How side-chain changes in a 69-residue minibinder affect predicted binding to a bacterial Fur protein

The target here is the ferric uptake regulation protein (Fur) from Burkholderiales, possibly just one domain of it. Fur proteins are best known as iron-responsive repressors of bacterial genes. Everything below, structures and binding outcomes alike, was computed rather than measured, so real experiments could disagree.

Target sequence: MARPSHLSTAILTLMRAASRHAWTLEQIHADLAAQGLRVDFSSVFRAVERLLADKALRKVQLHAAAARYELYGPHHDHLHCTTCDAMTPVPCLATGLGLGALEQSTGYRVTDHEIVLEGLCPQCRLQDQG

Starting binder sequence: QPSLRIHIFLKLEKNPDGKIDLTIIITLYKDGSKIYEGTSKQKGKELTEFSINKDIAEILSKKIVKYLN

Backbone model:
């Protein structure tokens, strides 16, 4: 494993200090620039890919929107709010889905899952109750 | 034992009448390669937490088990 770059360290520092849970690459690039670290976008892309390979970050795939990146940590799933674009971590949703039965019926081992719920966050849901 | 990674995307859309349209997209990866993608769309649904979990569990147990076997 190669030595961590200054950019990789800056990305991790940004994510640990911010209130945002998950970032697009564009948001990482913009937030670094706002802190005075101006690098080209391809450098951000490469640094994020390295952090993914090192298991310092995790990628959250969305269906028709840009992927999000978050600090690696205990497993959780996500809510993506279609109104305010917020990504909210939610407790693991897989327990009630029968993944163990799937493994038993097919012989496959499920090594990972990712559940993304697209809907309204609590704030947007309250405003929509009218 | 072959390994499997499962991605589940759930989209809820509120209709003008207050009912929910639910889109479920399940993607399977075997050894890093996508081997299955299925879409289920259900319209005019009363949204309850148990109903969504039951719908997903039925897709997994009926469609995906059948596909993998």
């Amino acid at each position: 494993m190669a030595r961590p770059s200054h950019l990789s360290t800056a990305i991790l520092t940004l994510m640990r200090a911010a209130s945002r849970h998950a970032w697009t690459l564009e948001q990482i690039h913009a937030d670094l620039a706002a802190q005075g670290l101006r690098v080209d976008f391809s450098s951000v892309f490469r640094a994020v890919e390295r952090l993914l390979a090192d298991k310092a970050l995790r990628k959250v795939q969305l269906h028709a929107a840009a992927a999000r990146y978050e600090l690696y940590g205990p497993h959780h799933d996500h809510l993506h709010c279609t109104t305010c674009d917020a990504m909210t971590p939610v407790p693991c949703l897989a327990t009630g889905l029968g993944l163990g039965a799937l493994e038993q019926s097919t012989g496959y081992r499920v090594t990972d899952h990712e559940i993304v719920l697209e809907g309204l966050c609590p704030q947007c849901r309250l405003q929509d109750q009218g | 034992q072959p390994s499997l990674r499962i991605h589940i995307f759930l989209k809820l859309e509120k209709n003008p009448d207050g009912k929910i349209d639910l889109t479920i997209i399940i993607t399977l990866y075997k050894d890093g390669s996508k081997i299955y993608e299925g879409t289920s769309k259900q319209k005019g649904k009363e949204l309850t937490e148990f109903s969504i979990n039951k719908d997903i569990a039925e897709i997994l147990s009926k469609k995906i088990v059948k596909y993998l076997n």

The site on the target is a strand running from about Asp112 to Glu118, the loop before it (Gly107 to Thr111), and a greasy patch around Leu97 and Leu102. In the starting model, the binder's first strand (roughly residues 3 to 12) lay alongside that target strand and paired with it backbone to backbone. The binder's helix, from about Asn53 to Leu68, covered the target's Leu97, Ser105 and Thr106. Each variant below was built on the working design, meaning the best one so far, so you can try to guess each result before reading on.

The first variant was Ser3Ala + Leu10Val, both in the binder's first strand. Ser3 only grazed the target's Tyr108, Arg109 and Thr111. Leu10 paired through its backbone with the target's Val116 and Glu118, while its side chain rested on Leu117. After Ser3Ala + Leu10Val, the predicted affinity for the target was higher, so both were kept. Ala3 and Val10 held the same contacts as before, while the binder's Leu60 and Val65 now also reached the target's Leu102. That extra nonpolar contact may have helped, but the two substitutions were not separated.

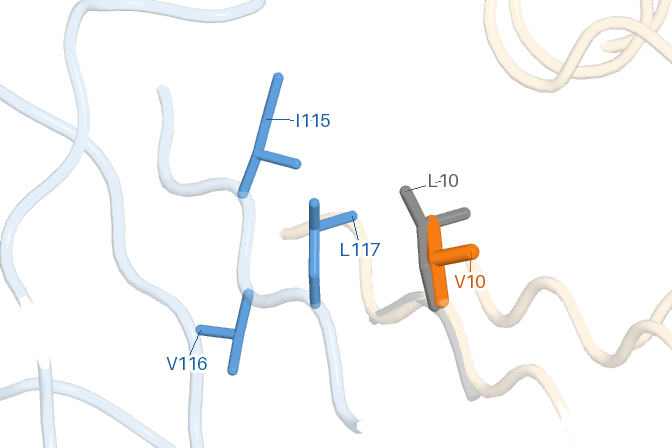
Close-up of Leu10Val near the target's Ile115, Val116 and Leu117, with the old side chain in gray, the new one in orange and the target's residues in blue. In every panel, a dashed line is a polar contact in that particular model; the text follows the consensus of the predictions, so the two can differ.

Next came Phe9Ile, also in the first strand. The Phe9 ring sat against the target's His63, Val116 and Glu118. As a result of Phe9Ile, predicted affinity toward the target was neither gained nor lost, and the working design kept Phe9. Ile9 touched the same three residues plus Leu62. Both side chains are large and nonpolar, which probably explains why either was tolerated.

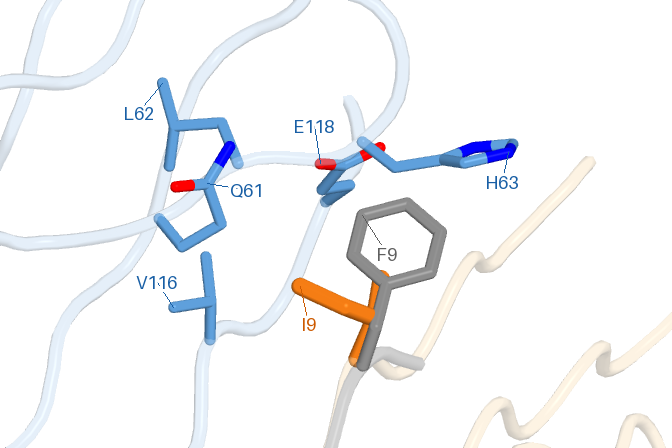
Close-up of Phe9Ile with the target's Gln61, Leu62, His63, Val116 and Glu118.

The next variant was Leu47Asp, in a binder loop. Leu47 had no lasting contact with the target. The predicted effect of Leu47Asp on binding, judged against the working design, was an improvement, and Asp47 was carried forward. Asp47 made no lasting contact in this model either, so the contacts do not explain the gain. One tentative reading is that a negative charge suited a spot near the target's basic Arg125.

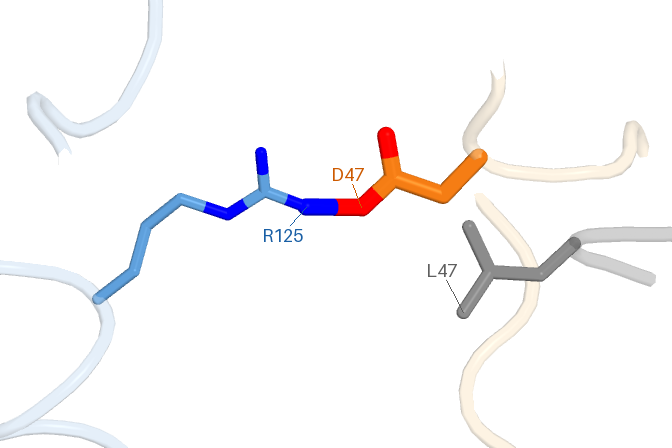
Close-up of Leu47Asp and the target's Arg125, with the old binder laid onto the new pose.

Then Lys11Leu + Leu60Trp changed one strand residue and one helix residue. Lys11 brushed the target's Glu118, and Leu60 nestled against Leu97 and Leu102. Our calculations indicated that Lys11Leu + Leu60Trp strongly disfavored complex formation with the target, so neither was kept. Leu11 now pressed on Glu118, and the Trp60 side chain hydrogen-bonded to the backbone of Leu97 while touching Leu99 and Leu102. In exchange, the binder's His7 lost its hydrogen bond to the backbone of Gln61, and Asn53 and Ala57 came away from Leu97. The bulky Trp may have crowded its neighbors, though this pair alone cannot say which substitution did the harm.

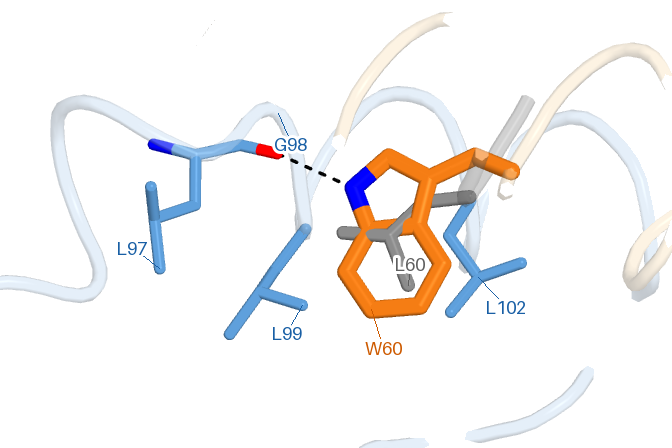
Close-up of Leu60Trp with the target's Leu97, Gly98, Leu99 and Leu102.

Another variant combined Pro2Glu + Leu4Phe + Ile8Val + Leu68His. Pro2 and Leu4 both leaned on the target's Tyr108, and their backbones paired with the 109 to 111 stretch. Ile8 paired with Glu114 and Val116 and touched Ile115, while Leu68, near the end of the helix, covered Thr106 and Tyr108. After these four substitutions, the predicted affinity for the target was much lower, and the working design stood. The model gave no reliable placement for the new residues, so their contacts cannot be read. Putting polar side chains at 2 and 68, where nonpolar ones had met Tyr108, may have contributed, but the four were never separated.

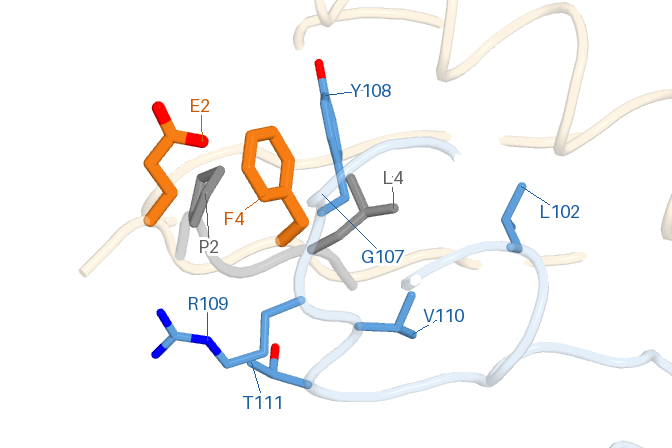
Close-up of Pro2Glu and Leu4Phe with the target's Leu102, Gly107, Tyr108, Arg109, Val110 and Thr111.

Val10Lys + Lys11Asn + Ile25Leu + Leu68Ile followed. Val10 lay on the target's Leu117 and paired with Val116 and Glu118, Lys11 skimmed Glu118, Ile25 in the second strand touched His63, and Leu68 covered Thr106 and Tyr108. As a result of this combination, predicted affinity toward the target was lost by a wide margin, and none of it was kept. Again, the new residues could not be placed with confidence. A charged Lys10 is a poor match for the nonpolar Leu117, which is a likely but unproven contributor.

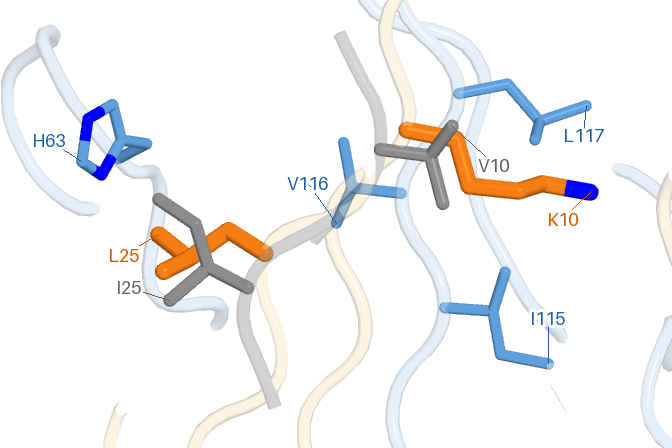
Close-up of Val10Lys and Ile25Leu with the target's His63, Ile115, Val116 and Leu117.

The next variant was Lys30Glu + Leu60Trp. Lys30, in the second strand, lay against the target's Tyr108, and Leu60 sat on Leu97 and Leu102. The predicted effect of Lys30Glu + Leu60Trp on binding, judged against the working design, was a reduction, so both were dropped. Glu30 stayed on Tyr108 and added a hydrogen bond to it. Trp60 hydrogen-bonded to the backbone of Leu97 and also touched Leu99 and Leu102, but Ala57 lost Leu97, Val65 lost Ser105 and Asn69 lost Thr106. As before, the large Trp may have cost the helix some of its neighboring contacts.

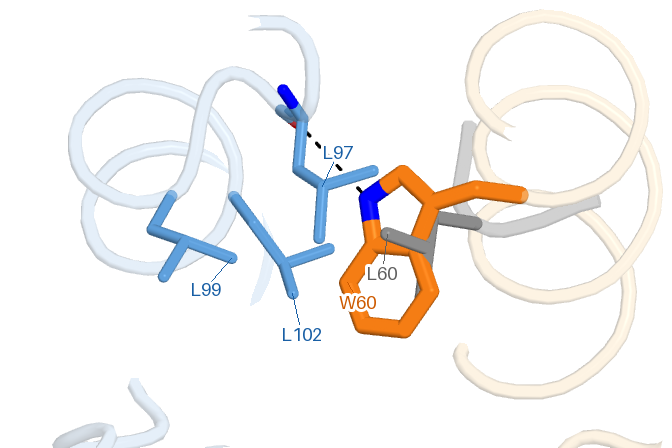
Close-up of Leu60Trp with the target's Leu97, Leu99 and Leu102.

Gln1Met + Ile6Val + Asp47Val + Asn69Pro touched both ends of the binder. Gln1 rested on the target's Arg109. Ile6 sat on Val110 and paired with Asp112 and His113's neighbor Glu114, Asp47 had no lasting contact, and the Asn69 side chain hydrogen-bonded to the backbone of Ser105 while touching Thr106. Our calculations indicated that this combination strongly disfavored complex formation with the target, and the working design was unchanged. Met1 stayed on Arg109, Val6 kept its pairing and also reached Leu99, and Val47 touched nothing steadily. Pro69 merely skimmed Thr106 and Tyr108. Proline's side chain cannot form the hydrogen bond Asn69 had made, which may be part of the loss.

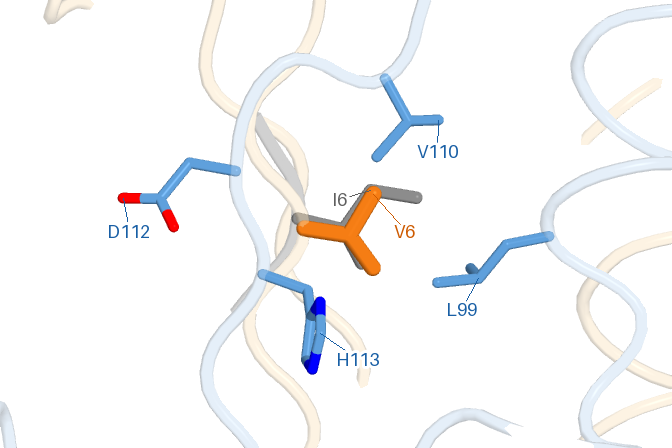
Close-up of Ile6Val with the target's Leu99, Val110, Asp112 and His113.

Leu4Tyr + Arg5Asn changed two neighbors in the first strand. Leu4 touched the target's Tyr108 while its backbone paired with Arg109 and Thr111, and Arg5 lay against Asp112. After Leu4Tyr + Arg5Asn, the predicted affinity for the target was much lower, and both were rejected. The model was unsure where either new residue belonged. Asn5 has no positive charge to offer the acidic Asp112, a plausible part of the problem, although Tyr4 changed at the same time.

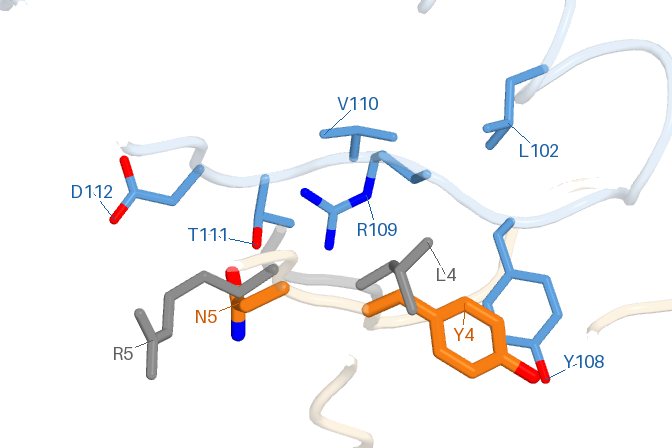
Close-up of Leu4Tyr and Arg5Asn with the target's Leu102, Tyr108, Arg109, Val110, Thr111 and Asp112, the variant laid onto the earlier design's pose.

The next variant was Lys11Arg + Ile64Gln. Lys11 grazed the target's Glu118, and Ile64, in the helix, touched Leu102. As a result of Lys11Arg + Ile64Gln, predicted affinity toward the target was lost, again by a large amount, and neither was kept. Arg11 formed a salt bridge with Glu118, and the binder's Arg5 gained salt bridges with Asp112 and Glu114. Gln64, however, touched nothing steadily, and Val65 lost Leu102, Ser105 and Thr106. A polar Gln is a weak substitute for Ile beside a leucine, which may have outweighed the new charge pairs.

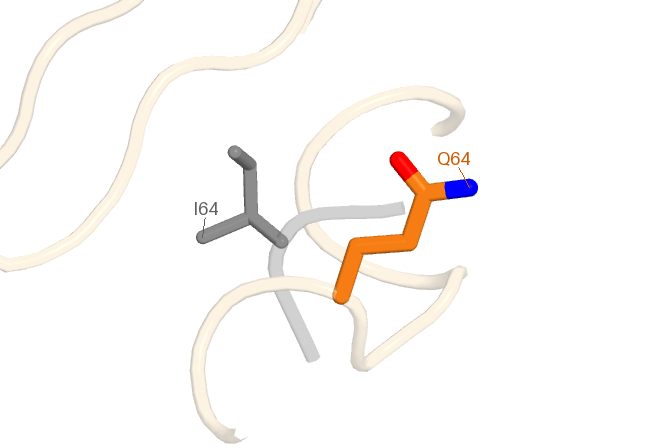
Close-up of Ile64Gln, with the old binder laid onto the new pose and no target residue close enough to be drawn.

Ile6Val + Val10Ile + Lys11Glu + Lys30Glu came next. Ile6 sat on the target's Val110 and Val10 on Leu117, both with paired backbones, while Lys11 brushed Glu118 and Lys30 lay on Tyr108. The predicted effect of these four on binding, judged against the working design, was a large reduction, so the working design stayed put. Val6 and Ile10 kept their pairing and nonpolar contacts, with Val6 adding Leu99. Glu30 only skimmed Tyr108, and the helix lost contacts with Leu97 and Leu102. Glu11 now pressed against Glu118, and two like charges there probably repelled each other.

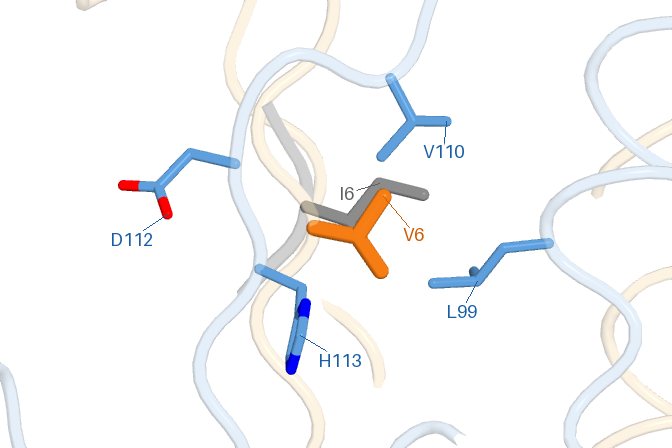
Close-up of Ile6Val with the target's Leu99, Val110, Asp112 and His113.

Ser61Phe was a single substitution in the helix, at a residue with no lasting target contact. Our calculations indicated that Ser61Phe strongly disfavored complex formation with the target, and Ser61 was retained. Phe61 did touch the target's Gly98, Ala101 and Leu102, while Asn69 lost Thr106. The added contacts do not explain the drop; perhaps a ring this large did not fit well where a small serine had been.

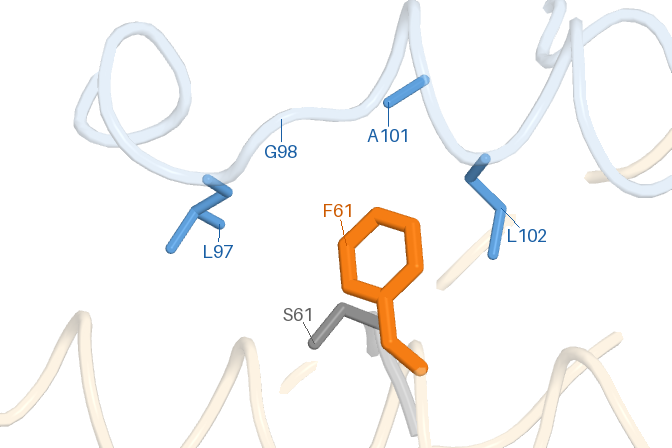
Close-up of Ser61Phe with the target's Leu97, Gly98, Ala101 and Leu102.

Lys11Leu was then tried alone. Lys11 only brushed the target's Glu118. After Lys11Leu, the predicted affinity for the target was lower, and Lys11 stayed. Leu11 made fuller contact with Glu118, but it gave up a positive charge beside an acid, which likely mattered more. The drop was smaller than with Lys11Leu + Leu60Trp on the same working design, which suggests that Trp60 had added harm of its own.

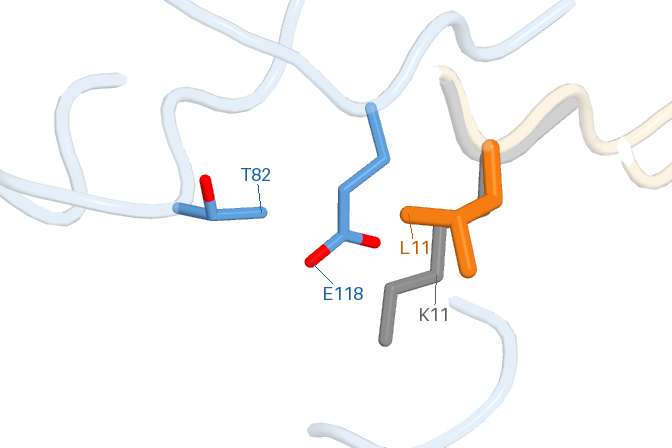
Close-up of Lys11Leu with the target's Thr82 and Glu118.

Gln1Asp + Ile6Asn + Lys11Arg + Asn53Trp followed. Gln1 touched the target's Arg109, Ile6 sat on Val110 with its backbone paired to Asp112 and Glu114, Lys11 grazed Glu118, and Asn53 lay on Leu97. As a result of this combination, predicted affinity toward the target was lost, and heavily, so nothing was carried forward. None of the four new residues had a trustworthy position. The polar Asn6 is a poor partner for Val110, which may have contributed, but the blame cannot be divided.

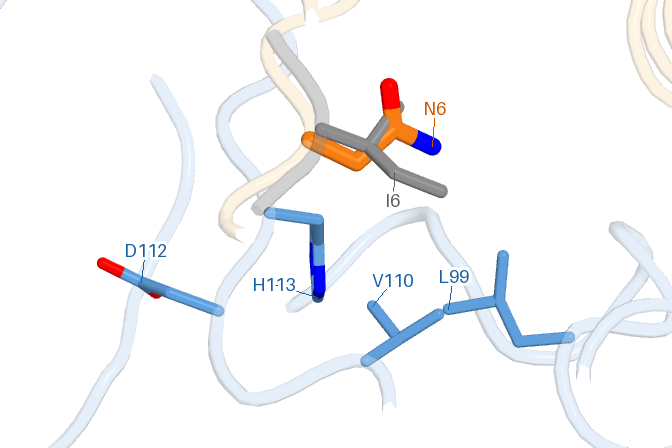
Close-up of Ile6Asn with the target's Leu99, Val110, Asp112 and His113.

Another variant was Gln1Gly + Arg5Lys + Lys30Glu + Asn53Met. Gln1 touched the target's Arg109, Arg5 lay on Asp112, Lys30 on Tyr108, and Asn53 on Leu97. The predicted effect of this combination on binding, judged against the working design, was an improvement, and all four were adopted. Gly1 only skimmed Gly107 and Arg109. Lys5 stayed on Asp112 and formed a salt bridge with Glu114, Glu30 hydrogen-bonded to Tyr108, and Met53 covered both Leu93 and Leu97, although Ile64 lost Leu102. A nonpolar Met suits two leucines better than Asn does, which may explain some of the gain, but no single substitution can be credited.

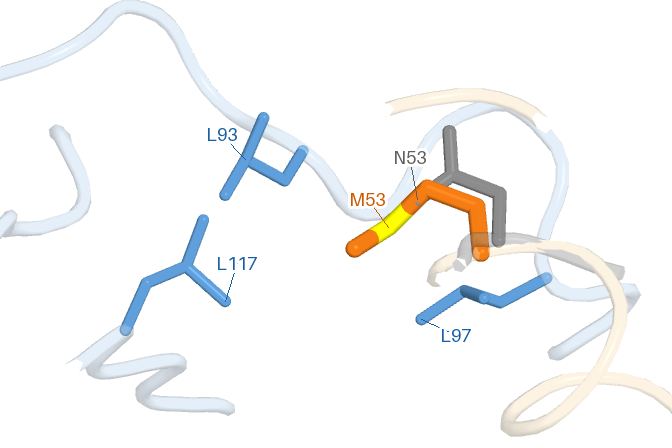
Close-up of Asn53Met with the target's Leu93, Leu97 and Leu117.

Glu49Met, near the start of the helix, was also tried alone. Glu49 just grazed the target's Leu93. Our calculations indicated that Glu49Met was neutral toward complex formation with the target, so Glu49 remained. Met49 settled on Leu117, a sensible nonpolar pairing that brought no clear predicted benefit.

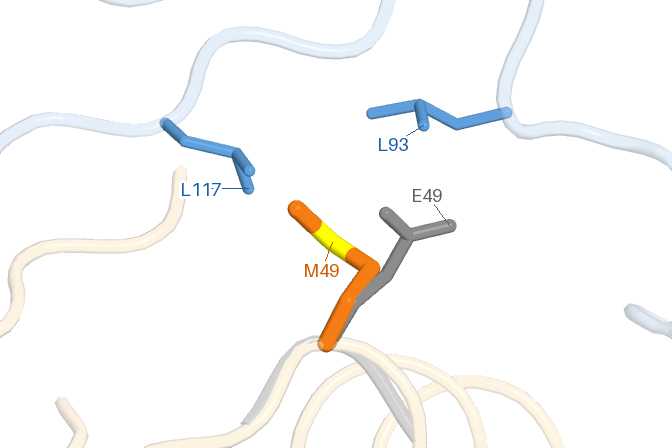
Close-up of Glu49Met with the target's Leu93 and Leu117.

The best design overall was therefore the one that took on Gly1, Lys5, Glu30 and Met53, on top of Ala3, Val10 and Asp47. Its predicted affinity was far higher than the starting design's, and its modelled interface was confident. In this final model, Asp47 also formed a salt bridge with the target's Arg125.

Final binder sequence: GPALKIHIFVKLEKNPDGKIDLTIIITLYEDGSKIYEGTSKQKGKEDTEFSIMKDIAEILSKKIVKYLN

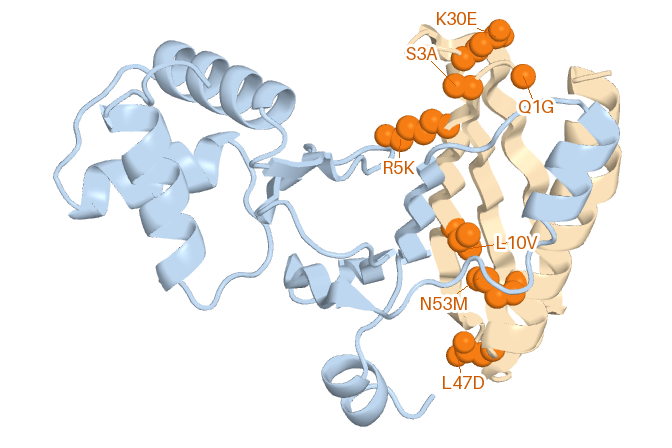
The whole final complex, with the target in pale blue, the binder in pale orange and the side chains that differ from the start shown as orange spheres.

So what does this target want from a binder? The predictions favor a first strand that pairs with the target's 109 to 118 stretch, with nonpolar side chains at 4, 6, 8 and 10. Polar replacements at 6 and 10 appeared only in variants that fell badly, always with other changes, so that lesson is likely rather than proven. Position 9 accepted either Phe or Ile. Position 5 seems to want a positive charge facing Asp112 and Glu114: Lys sat in the best design, while Asn appeared in a failing pair. Position 11 is best left as Lys near Glu118, since Leu alone cost affinity and Arg, Asn and Glu appeared only in losing combinations.

On the helix, the predictions favor Leu at 60 and a small residue at 61, and they warn against large aromatics at both. Met at 53 looks promising over Leu93 and Leu97, and Asn69 seems worth keeping for its hydrogen bond to Ser105. Asp at 47 helped on its own. Glu at 30 is less certain, having appeared in both losing and winning combinations.

The broader lesson is that more contact was not the same as better predicted binding. Leu11, Trp60 and Phe61 all gained contacts in variants that lost affinity. Match charge to charge and grease to grease, and be wary of bulk that may disturb the residues around it.